# Fitting a nanobody to a helical patch of mixed chemistry

How does a binder grip a surface where oily side chains sit among charged ones? It must cover the former without stripping water from the latter and leaving them unpartnered. A mostly helical site on a stress responsive alpha-beta barrel domain-containing protein, from Fungi incertae sedis, poses this problem. All structures and binding outcomes here are computed, not measured.

Target sequence: MAVEHVVFLKLKQMNSEEWRTISETFHGMKNKIPGILDMSIGSNFNAERNKGFTHALRVKFQDEQSLQKYADHPLHLHFKKLLVHESDPICLDWKC

Starting nanobody: EVQLVESGGGLVQAGGSLRLSCVASGITLRNKILAWYRQPPGNERDWVATIGSSSTFYADSVKGRFTVSRDNAKNTLYLQMNSLEPEDTATYYCWDADSDIWGQGTLVTVSS

Here is the predicted structure of the unmutated complex.
């Protein structure tokens, strides 16, 4: 069964060039980490009911095993180093 | 064949400076996302800095002391390390995110 992986992020302020590098790092994983079917990352434009979250990412995986391998993959770990959090992210995973 | 070769390591006293170089062959470094990592003796590799096309990112432990840069004409990545501390003692590695290729490392030893 495919897996949807969604993360809401509360990030410290950054400039557009920093955001571009973060986005490129994220999307560069698609063809390097097996089992990624689709992915997106973006800044929130919703002014209400956002609980202060500034960004979100989504990755669709072929299966739960692919999600587990992604979690510890060196490219994913490097991507996480570029994020400067104001507070802990929220992560939801579901089968589809 | 893609290779990354680090150099510039050595012995330096606390408070000193070093500049590390990472020369690439088989790939062009222009607009690549590149990083420096370091491995302290007996420990795991720790992230140090990342450079994108027009952006830089630093670990909190080195921010303000280290500067990553790139010279596209020389196909070389640099790490300028100032105000060195004994805790900076490590083997330093450069890394290309796109190819997932590492250099062999250069040893930096900071004495008190």
């Amino acid at each position: 069964m495919a897996v949807e992986h969604v993360v809401f992020l509360k990030l410290k302020q950054m400039n557009s060039e920093e955001w571009r590098t973060i986005s490129e790092t994220f999307h560069g994983m698609k063809n390097k980490i097996p089992g990624i079917l689709d992915m997106s990352i973006g800044s929130n434009f919703n002014a209400e009911r956002n609980k202060g979250f500034t960004h979100a990412l989504r990755v669709k995986f072929q299966d739960e095993q692919s999600l587990q391998k992604y979690a510890d993959h060196p490219l994913h770990l490097h991507f996480k180093k570029l994020l400067v959090h104001e507070s802990d992210p929220i992560c939801l995973d579901w089968k589809c | 064949e893609v290779q990354l070769v680090e150099s510039g390591g050595g012995l330096v006293q606390a408070g000193g400076s070093l500049r590390l170089s990472c020369v690439a062959s088989g790939i062009t470094l222009r607009n690549k996302i590149l990083a420096w990592y370091r491995q302290p003796p007996g420990n795991e590799r720790d992230w140090v800095a990342t450079i994108g096309s027009s952006s830089t990112f630093y670990a909190d432990s080195v921010k303000g002391r280290f500067t990553v840069s790139r010279d596209n004409a020389k196909n070389t990545l640099y790490l300028q390390m100032n105000s060195l501390e004994p805790e900076d003692t490590a083997t330093y590695y450069c890394w290309d995110a796109d190819s997932d290729i590492w250099g062999q490392g250069t040893l930096v030893t900071v004495s008190s």

Numbering runs sequentially along each chain, not by an antibody scheme.

In the nanobody's CDR2 loop, F57 lies against target E18, T21, I22 and L82, while S54 and S55 meet target E17. CDR1's I33 covers target T21, E24 and T25. Binder Y37, T50 and W95 gather around target H78, and framework W47 touches target K81. This design is our first running best.

## 1. S53G and A97R

What happens with glycine in CDR2 and arginine in CDR3? Predicted binding is far weaker. Binder S53 only grazes target R20, T21 and E24, and binder A97 brushes target L75. The variant has no reliable pose, so we cannot tell whether flexibility, bulk or charge is responsible. Neither substitution is kept.

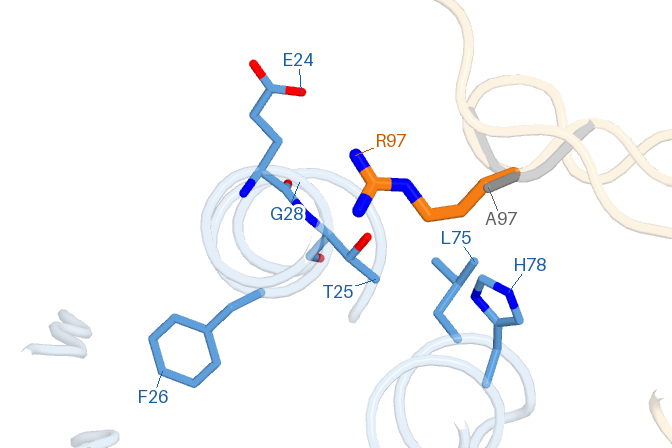
A97R, overlaid on the earlier pose near target L75 and H78, with the old side chain gray, the new one orange and target residues blue. Here and below, any dashes link polar atoms that lie close in one sampled model; the discussion ignores those that don't recur across predictions.

## 2. I33V, S53G, S54G and S55L

Suppose we trim CDR1's isoleucine and replace three CDR2 serines? The result is much weaker predicted binding, with no dependable placement. Leucine lacks the hydroxyl of binder S55, which hydrogen-bonds to target T21, and two more glycines may loosen the loop. The starting design stays.

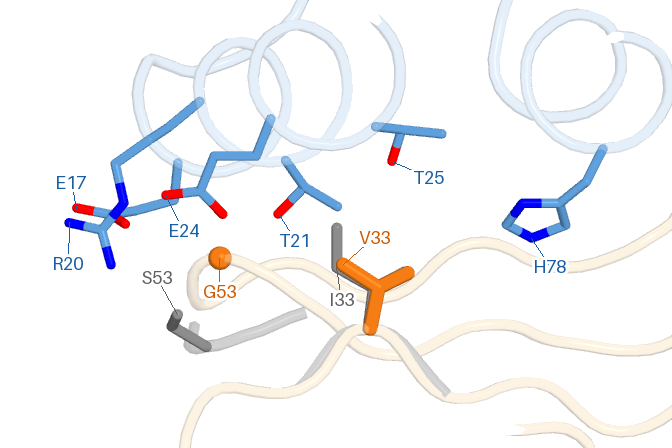
I33V and S53G, overlaid on the earlier pose near target T21, E24 and T25.

## 3. T50H, S53Q, T56Y and F57K

Would larger polar groups and a positive charge suit CDR2? Predicted binding weakens greatly, and the variant is dropped. Binder K57 forms a salt bridge with target E18, and binder H50 hydrogen-bonds to target T25 and H78. However, position 57 leaves target I22, and binder I33 loses target T21 and E24. The new polar bonds may not repay the lost packing and the cost of shedding water.

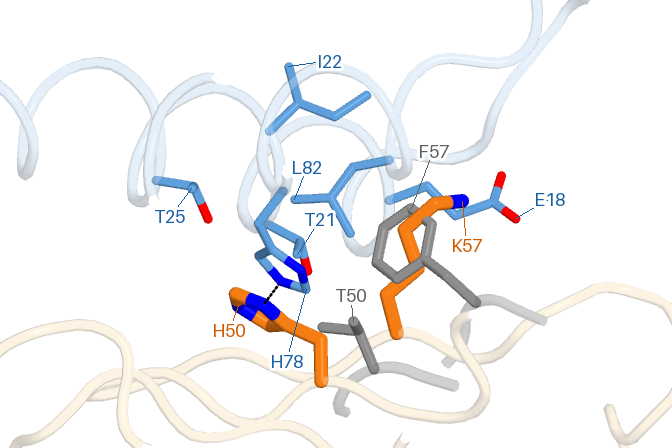
F57K and T50H among target E18, T25, H78 and L82.

## 4. S54R and F57L

How do arginine and leucine fare together in CDR2? They give far weaker predicted binding than the running best. Binder S54 rests on target E17, so arginine might seem a natural partner, but no trustworthy pose emerges to support that pairing. Its effect cannot be separated from losing the ring at 57.

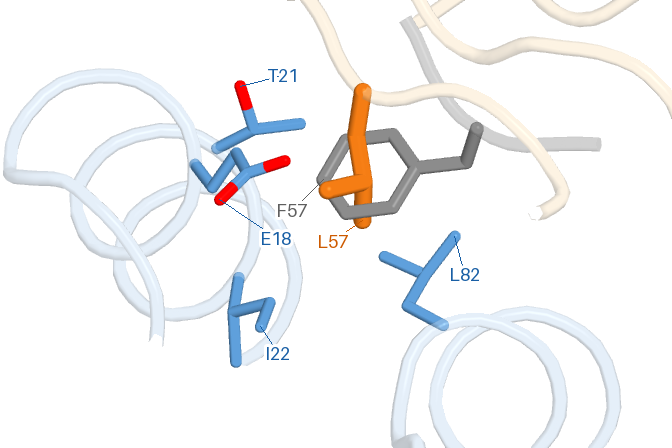
F57L beside target E18, T21, I22 and L82.

## 5. I33M and F57Y

What about two conservative substitutions, in CDR1 and CDR2? Binding is predicted to be much weaker, so both are discarded. The variant cannot be placed with confidence. Tyrosine's hydroxyl might sit poorly near target I22 and L82, or flexible methionine might cover the helix less well than branched isoleucine.

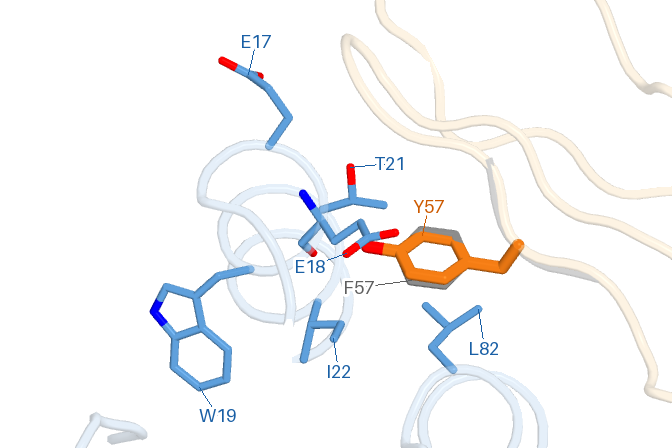
F57Y, overlaid on the earlier pose near target I22 and L82.

## 6. G52Y, S55H, F57L and W95S

Can we add rings at two binder positions while removing them at two others? This leaves predicted binding far weaker than the running best's, and the pose unresolved. CDR3's W95 lies against target L75 and H78, a span serine could hardly cover, though any of the CDR2 substitutions may also contribute.

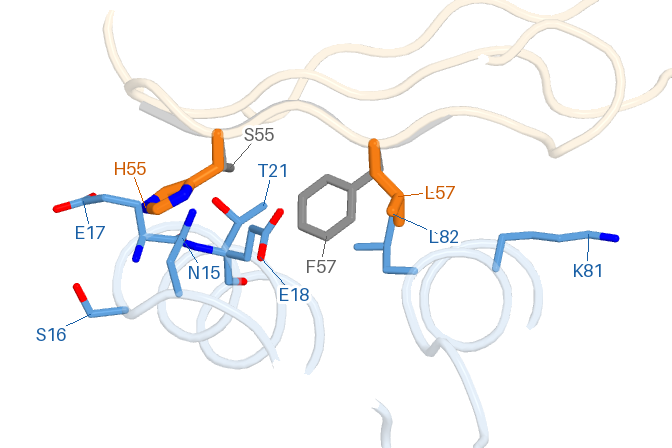
F57L and S55H, overlaid on the earlier pose near target E17, E18 and L82.

## 7. S53N and S55K

Does CDR2 benefit from an amide and a lysine? Predicted binding becomes much weaker, and neither is retained. Binder S55 fits closely against target E17 and E18. Lysine complements their charge but may be too long for the space, an inference with no credible pose to confirm it.

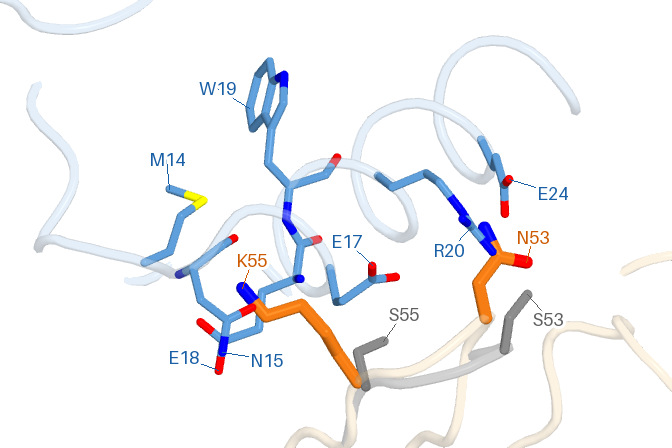
S55K and S53N, overlaid on the earlier pose near target E17, E18 and E24.

## 8. S53H and S55R

And if those positions take histidine and arginine? Again predicted binding is far weaker and the placement uncertain, so the serines stay. Both this pair and the last suggest that nearby target glutamates do not guarantee a home for a positive side chain, although neither isolates position 55.

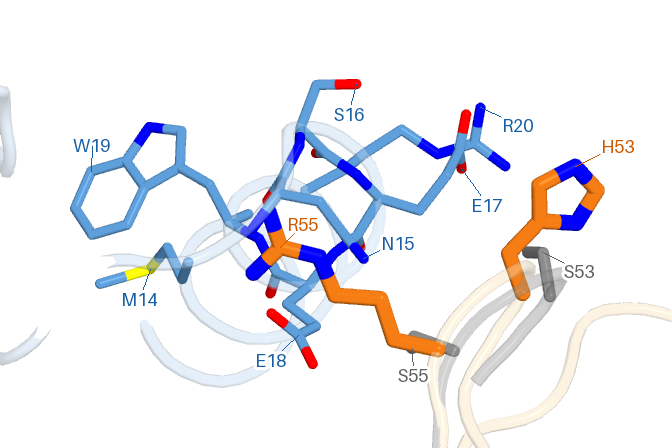
S55R and S53H, overlaid on the earlier pose near target E17, E18 and R20.

## 9. S99D

What does one extra negative charge in CDR3 do? It makes predicted binding much weaker, leaving the running best unchanged. Binder S99 has no consistent partner on the target, and the variant finds no convincing pose. The contacts do not explain this result.

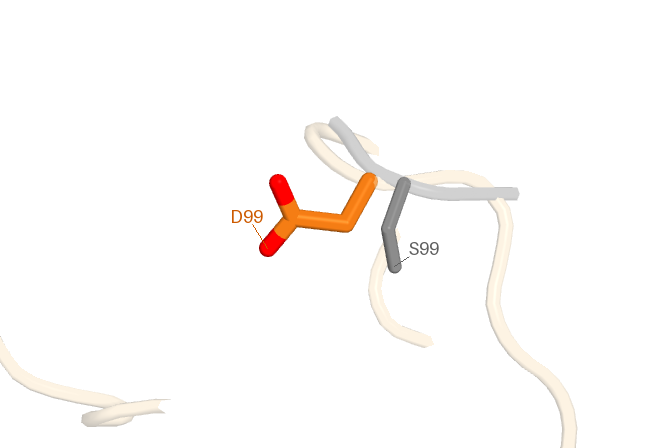
S99D, overlaid on the earlier pose, with no target residue close enough to draw.

## 10. T56A

Can a CDR2 threonine shrink to alanine? Far weaker predicted binding follows, and threonine stays. Binder T56 only skims target E18, whereas A56 makes backbone hydrogen bonds to target E17 and T21. Contacts shift elsewhere too: some form, but binder I33, T50 and S55 lose target T21, L82 and E18, respectively. That altered seating may outweigh the new bonds.

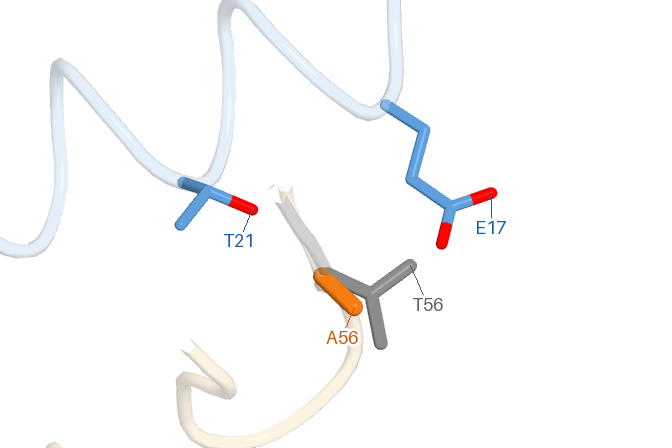
T56A near target E17 and T21, with the old binder overlaid on the new pose.

## 11. K32R

Does it matter which positive residue occupies this CDR1 position? With arginine, predicted binding is much weaker, so the binder keeps lysine. Neither side chain steadily touches the target. The surrounding contacts shift as they do with T56A, suggesting an indirect effect whose cause is unclear.

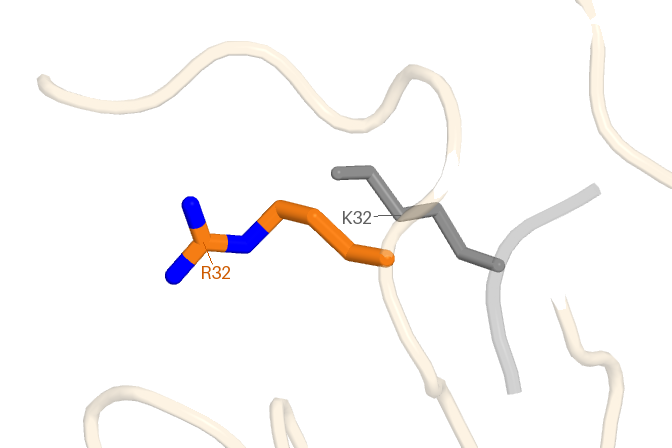
Binder K32R, with no target residue close enough to draw.

## 12. G52K, S55K, T56Y and F57D

What if CDR2 takes three charges and a tyrosine? Predicted binding ends up far weaker than the running best's, with no reliable pose. Aspartate at 57 would bring negative charge toward target E18 and the oily I22 and L82, one plausible liability among several.

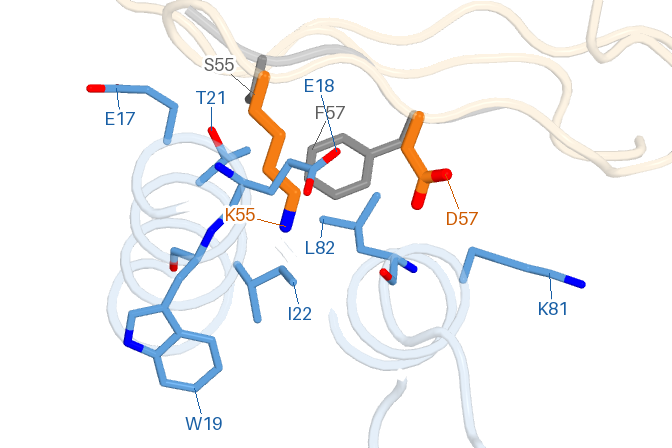
F57D and S55K, overlaid on the earlier pose near target E17, E18, I22 and L82.

## 13. F57M and W95H

Can methionine and histidine stand in for two large aromatics? The pair gives much weaker predicted binding and is set aside. Binder M57 reaches the same target residues as phenylalanine, but binder H95 loses target L75 and scarcely meets H78. That points toward the missing tryptophan, without clearing methionine.

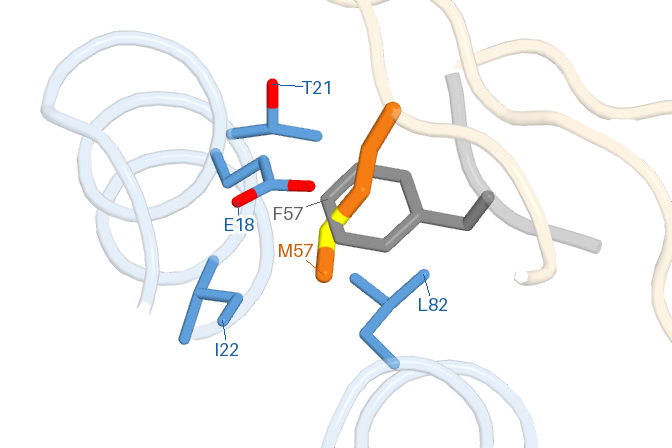
F57M against target E18, T21, I22 and L82.

## 14. T56S

How much can one methyl group in CDR2 matter? Without it, predicted binding is far weaker, so the starting design remains the running best. Both residues merely brush target E18, while binder D98 trades its backbone hydrogen bond to target K32 for simple contact. Taken with T56A, this suggests that threonine's branch helps shape the loop.

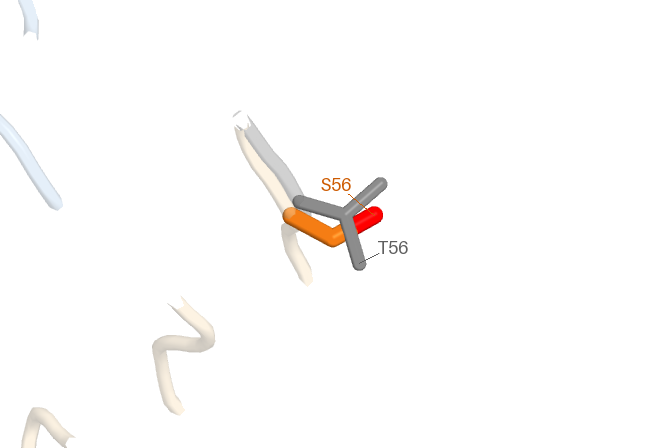
T56S, with no target residue close enough to draw.

## 15. S54G, S55A, F57V and S99D

What comes of three smaller CDR2 residues plus aspartate in CDR3? Predicted binding is stronger, and this variant becomes the running best.

Binder A55 still rests on target E17 and E18, and now makes a backbone-to-backbone hydrogen bond with E17. The binder backbone also bonds to target T21 at positions 54 and 55, and to target R20 at 53. Smaller side chains may let the loop settle closer to the helix. Meanwhile, binder V57 loses target I22 and L82, and binder D99 has no steady partner. S99D, harmful alone, is carried along, so a group's success does not vouch for each member.

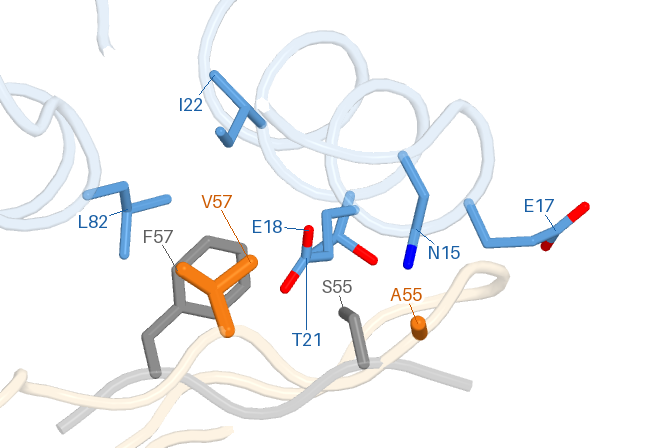
S55A and F57V beside target E17, E18, T21, I22 and L82.

## 16. S53T and A97V

Is there room for a branched side chain in both CDR2 and CDR3? Together they bring stronger predicted binding and join the running best. Binder T53 keeps serine's hydrogen bonds to target E24 and adds packing against it. Binder V97 leans on target H78, where alanine only grazed target L75. Either may fill spare space, offsetting the loss of binder I33's contact with target T25 and binder G54's bond to target T21.

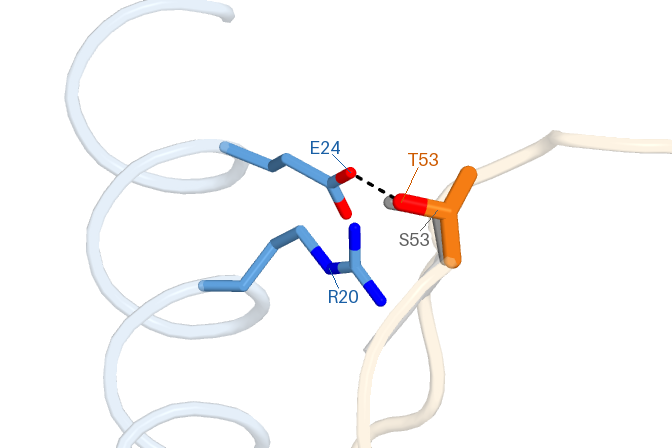
S53T beside target R20 and E24.

## 17. V57F

What happens when phenylalanine returns to this remodelled CDR2? Binding is predicted to be stronger, and the substitution is kept. The ring reaches target I22 and L82 as well as valine's partners, E18 and T21. Binder I33 regains target T25 and binder W95 adds target P74, although some contacts go, including binder Y37's hydrogen bond to target H78. This single substitution shows that the ring is favored over valine here, probably because it bridges the two helices.

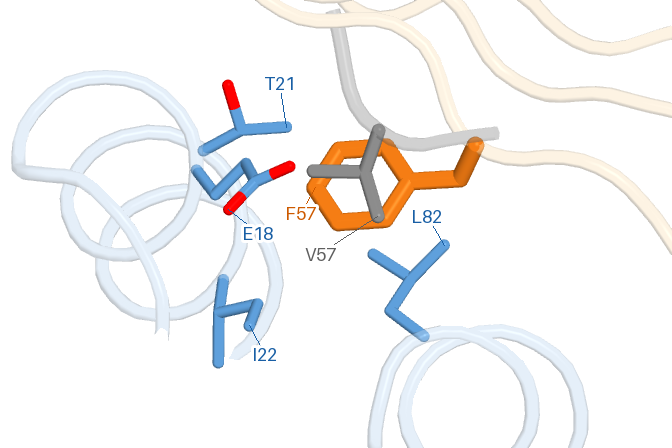
V57F against target E18, T21, I22 and L82.

## What this target wants

Variant 17 is the best design overall, with far stronger predicted binding than the start and a confidently modelled interface. It carries S53T, S54G, S55A, A97V and S99D.

Final sequence: EVQLVESGGGLVQAGGSLRLSCVASGITLRNKILAWYRQPPGNERDWVATIGTGATFYADSVKGRFTVSRDNAKNTLYLQMNSLEPEDTATYYCWDVDDDIWGQGTLVTVSS

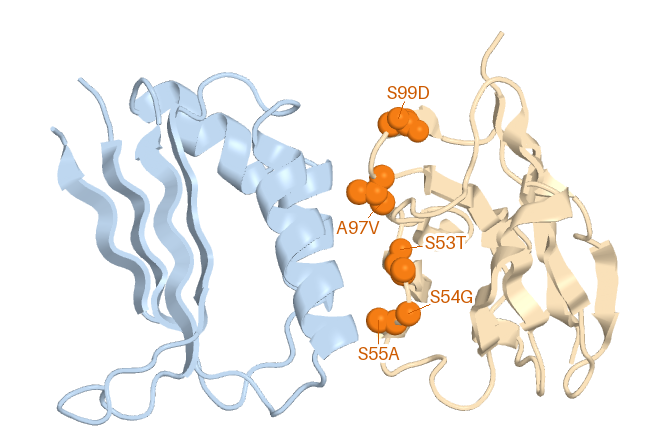
The final complex, with the target pale blue, the binder pale orange and side chains that differ from the start as orange spheres.

The predictions favor aromatic cover for the target's hydrophobic residues: binder F57 over I22 and L82, and binder W95 over P74 and L75. Target H78 is surrounded by binder Y37, W95, V97 and the hydrogen-bonding T50. Binder I33 covers target E24 and T25, binder W47 meets target K81, and binder D98 makes a backbone hydrogen bond with target K32.

Along the acidic helix, they favor a compact CDR2, with threonine at 53 bonding through the backbone to target R20, glycine at 54, and alanine at 55 against target E17 and E18. These residues, like V97, are supported only in combination, whereas single substitutions support keeping binder T56 and K32.

The predictions disfavor the combinations that put long or charged side chains at binder positions 52 to 55, a charge at 57, or a smaller residue at 95. On this charged surface, close fit appears to count for more than added opposite charge.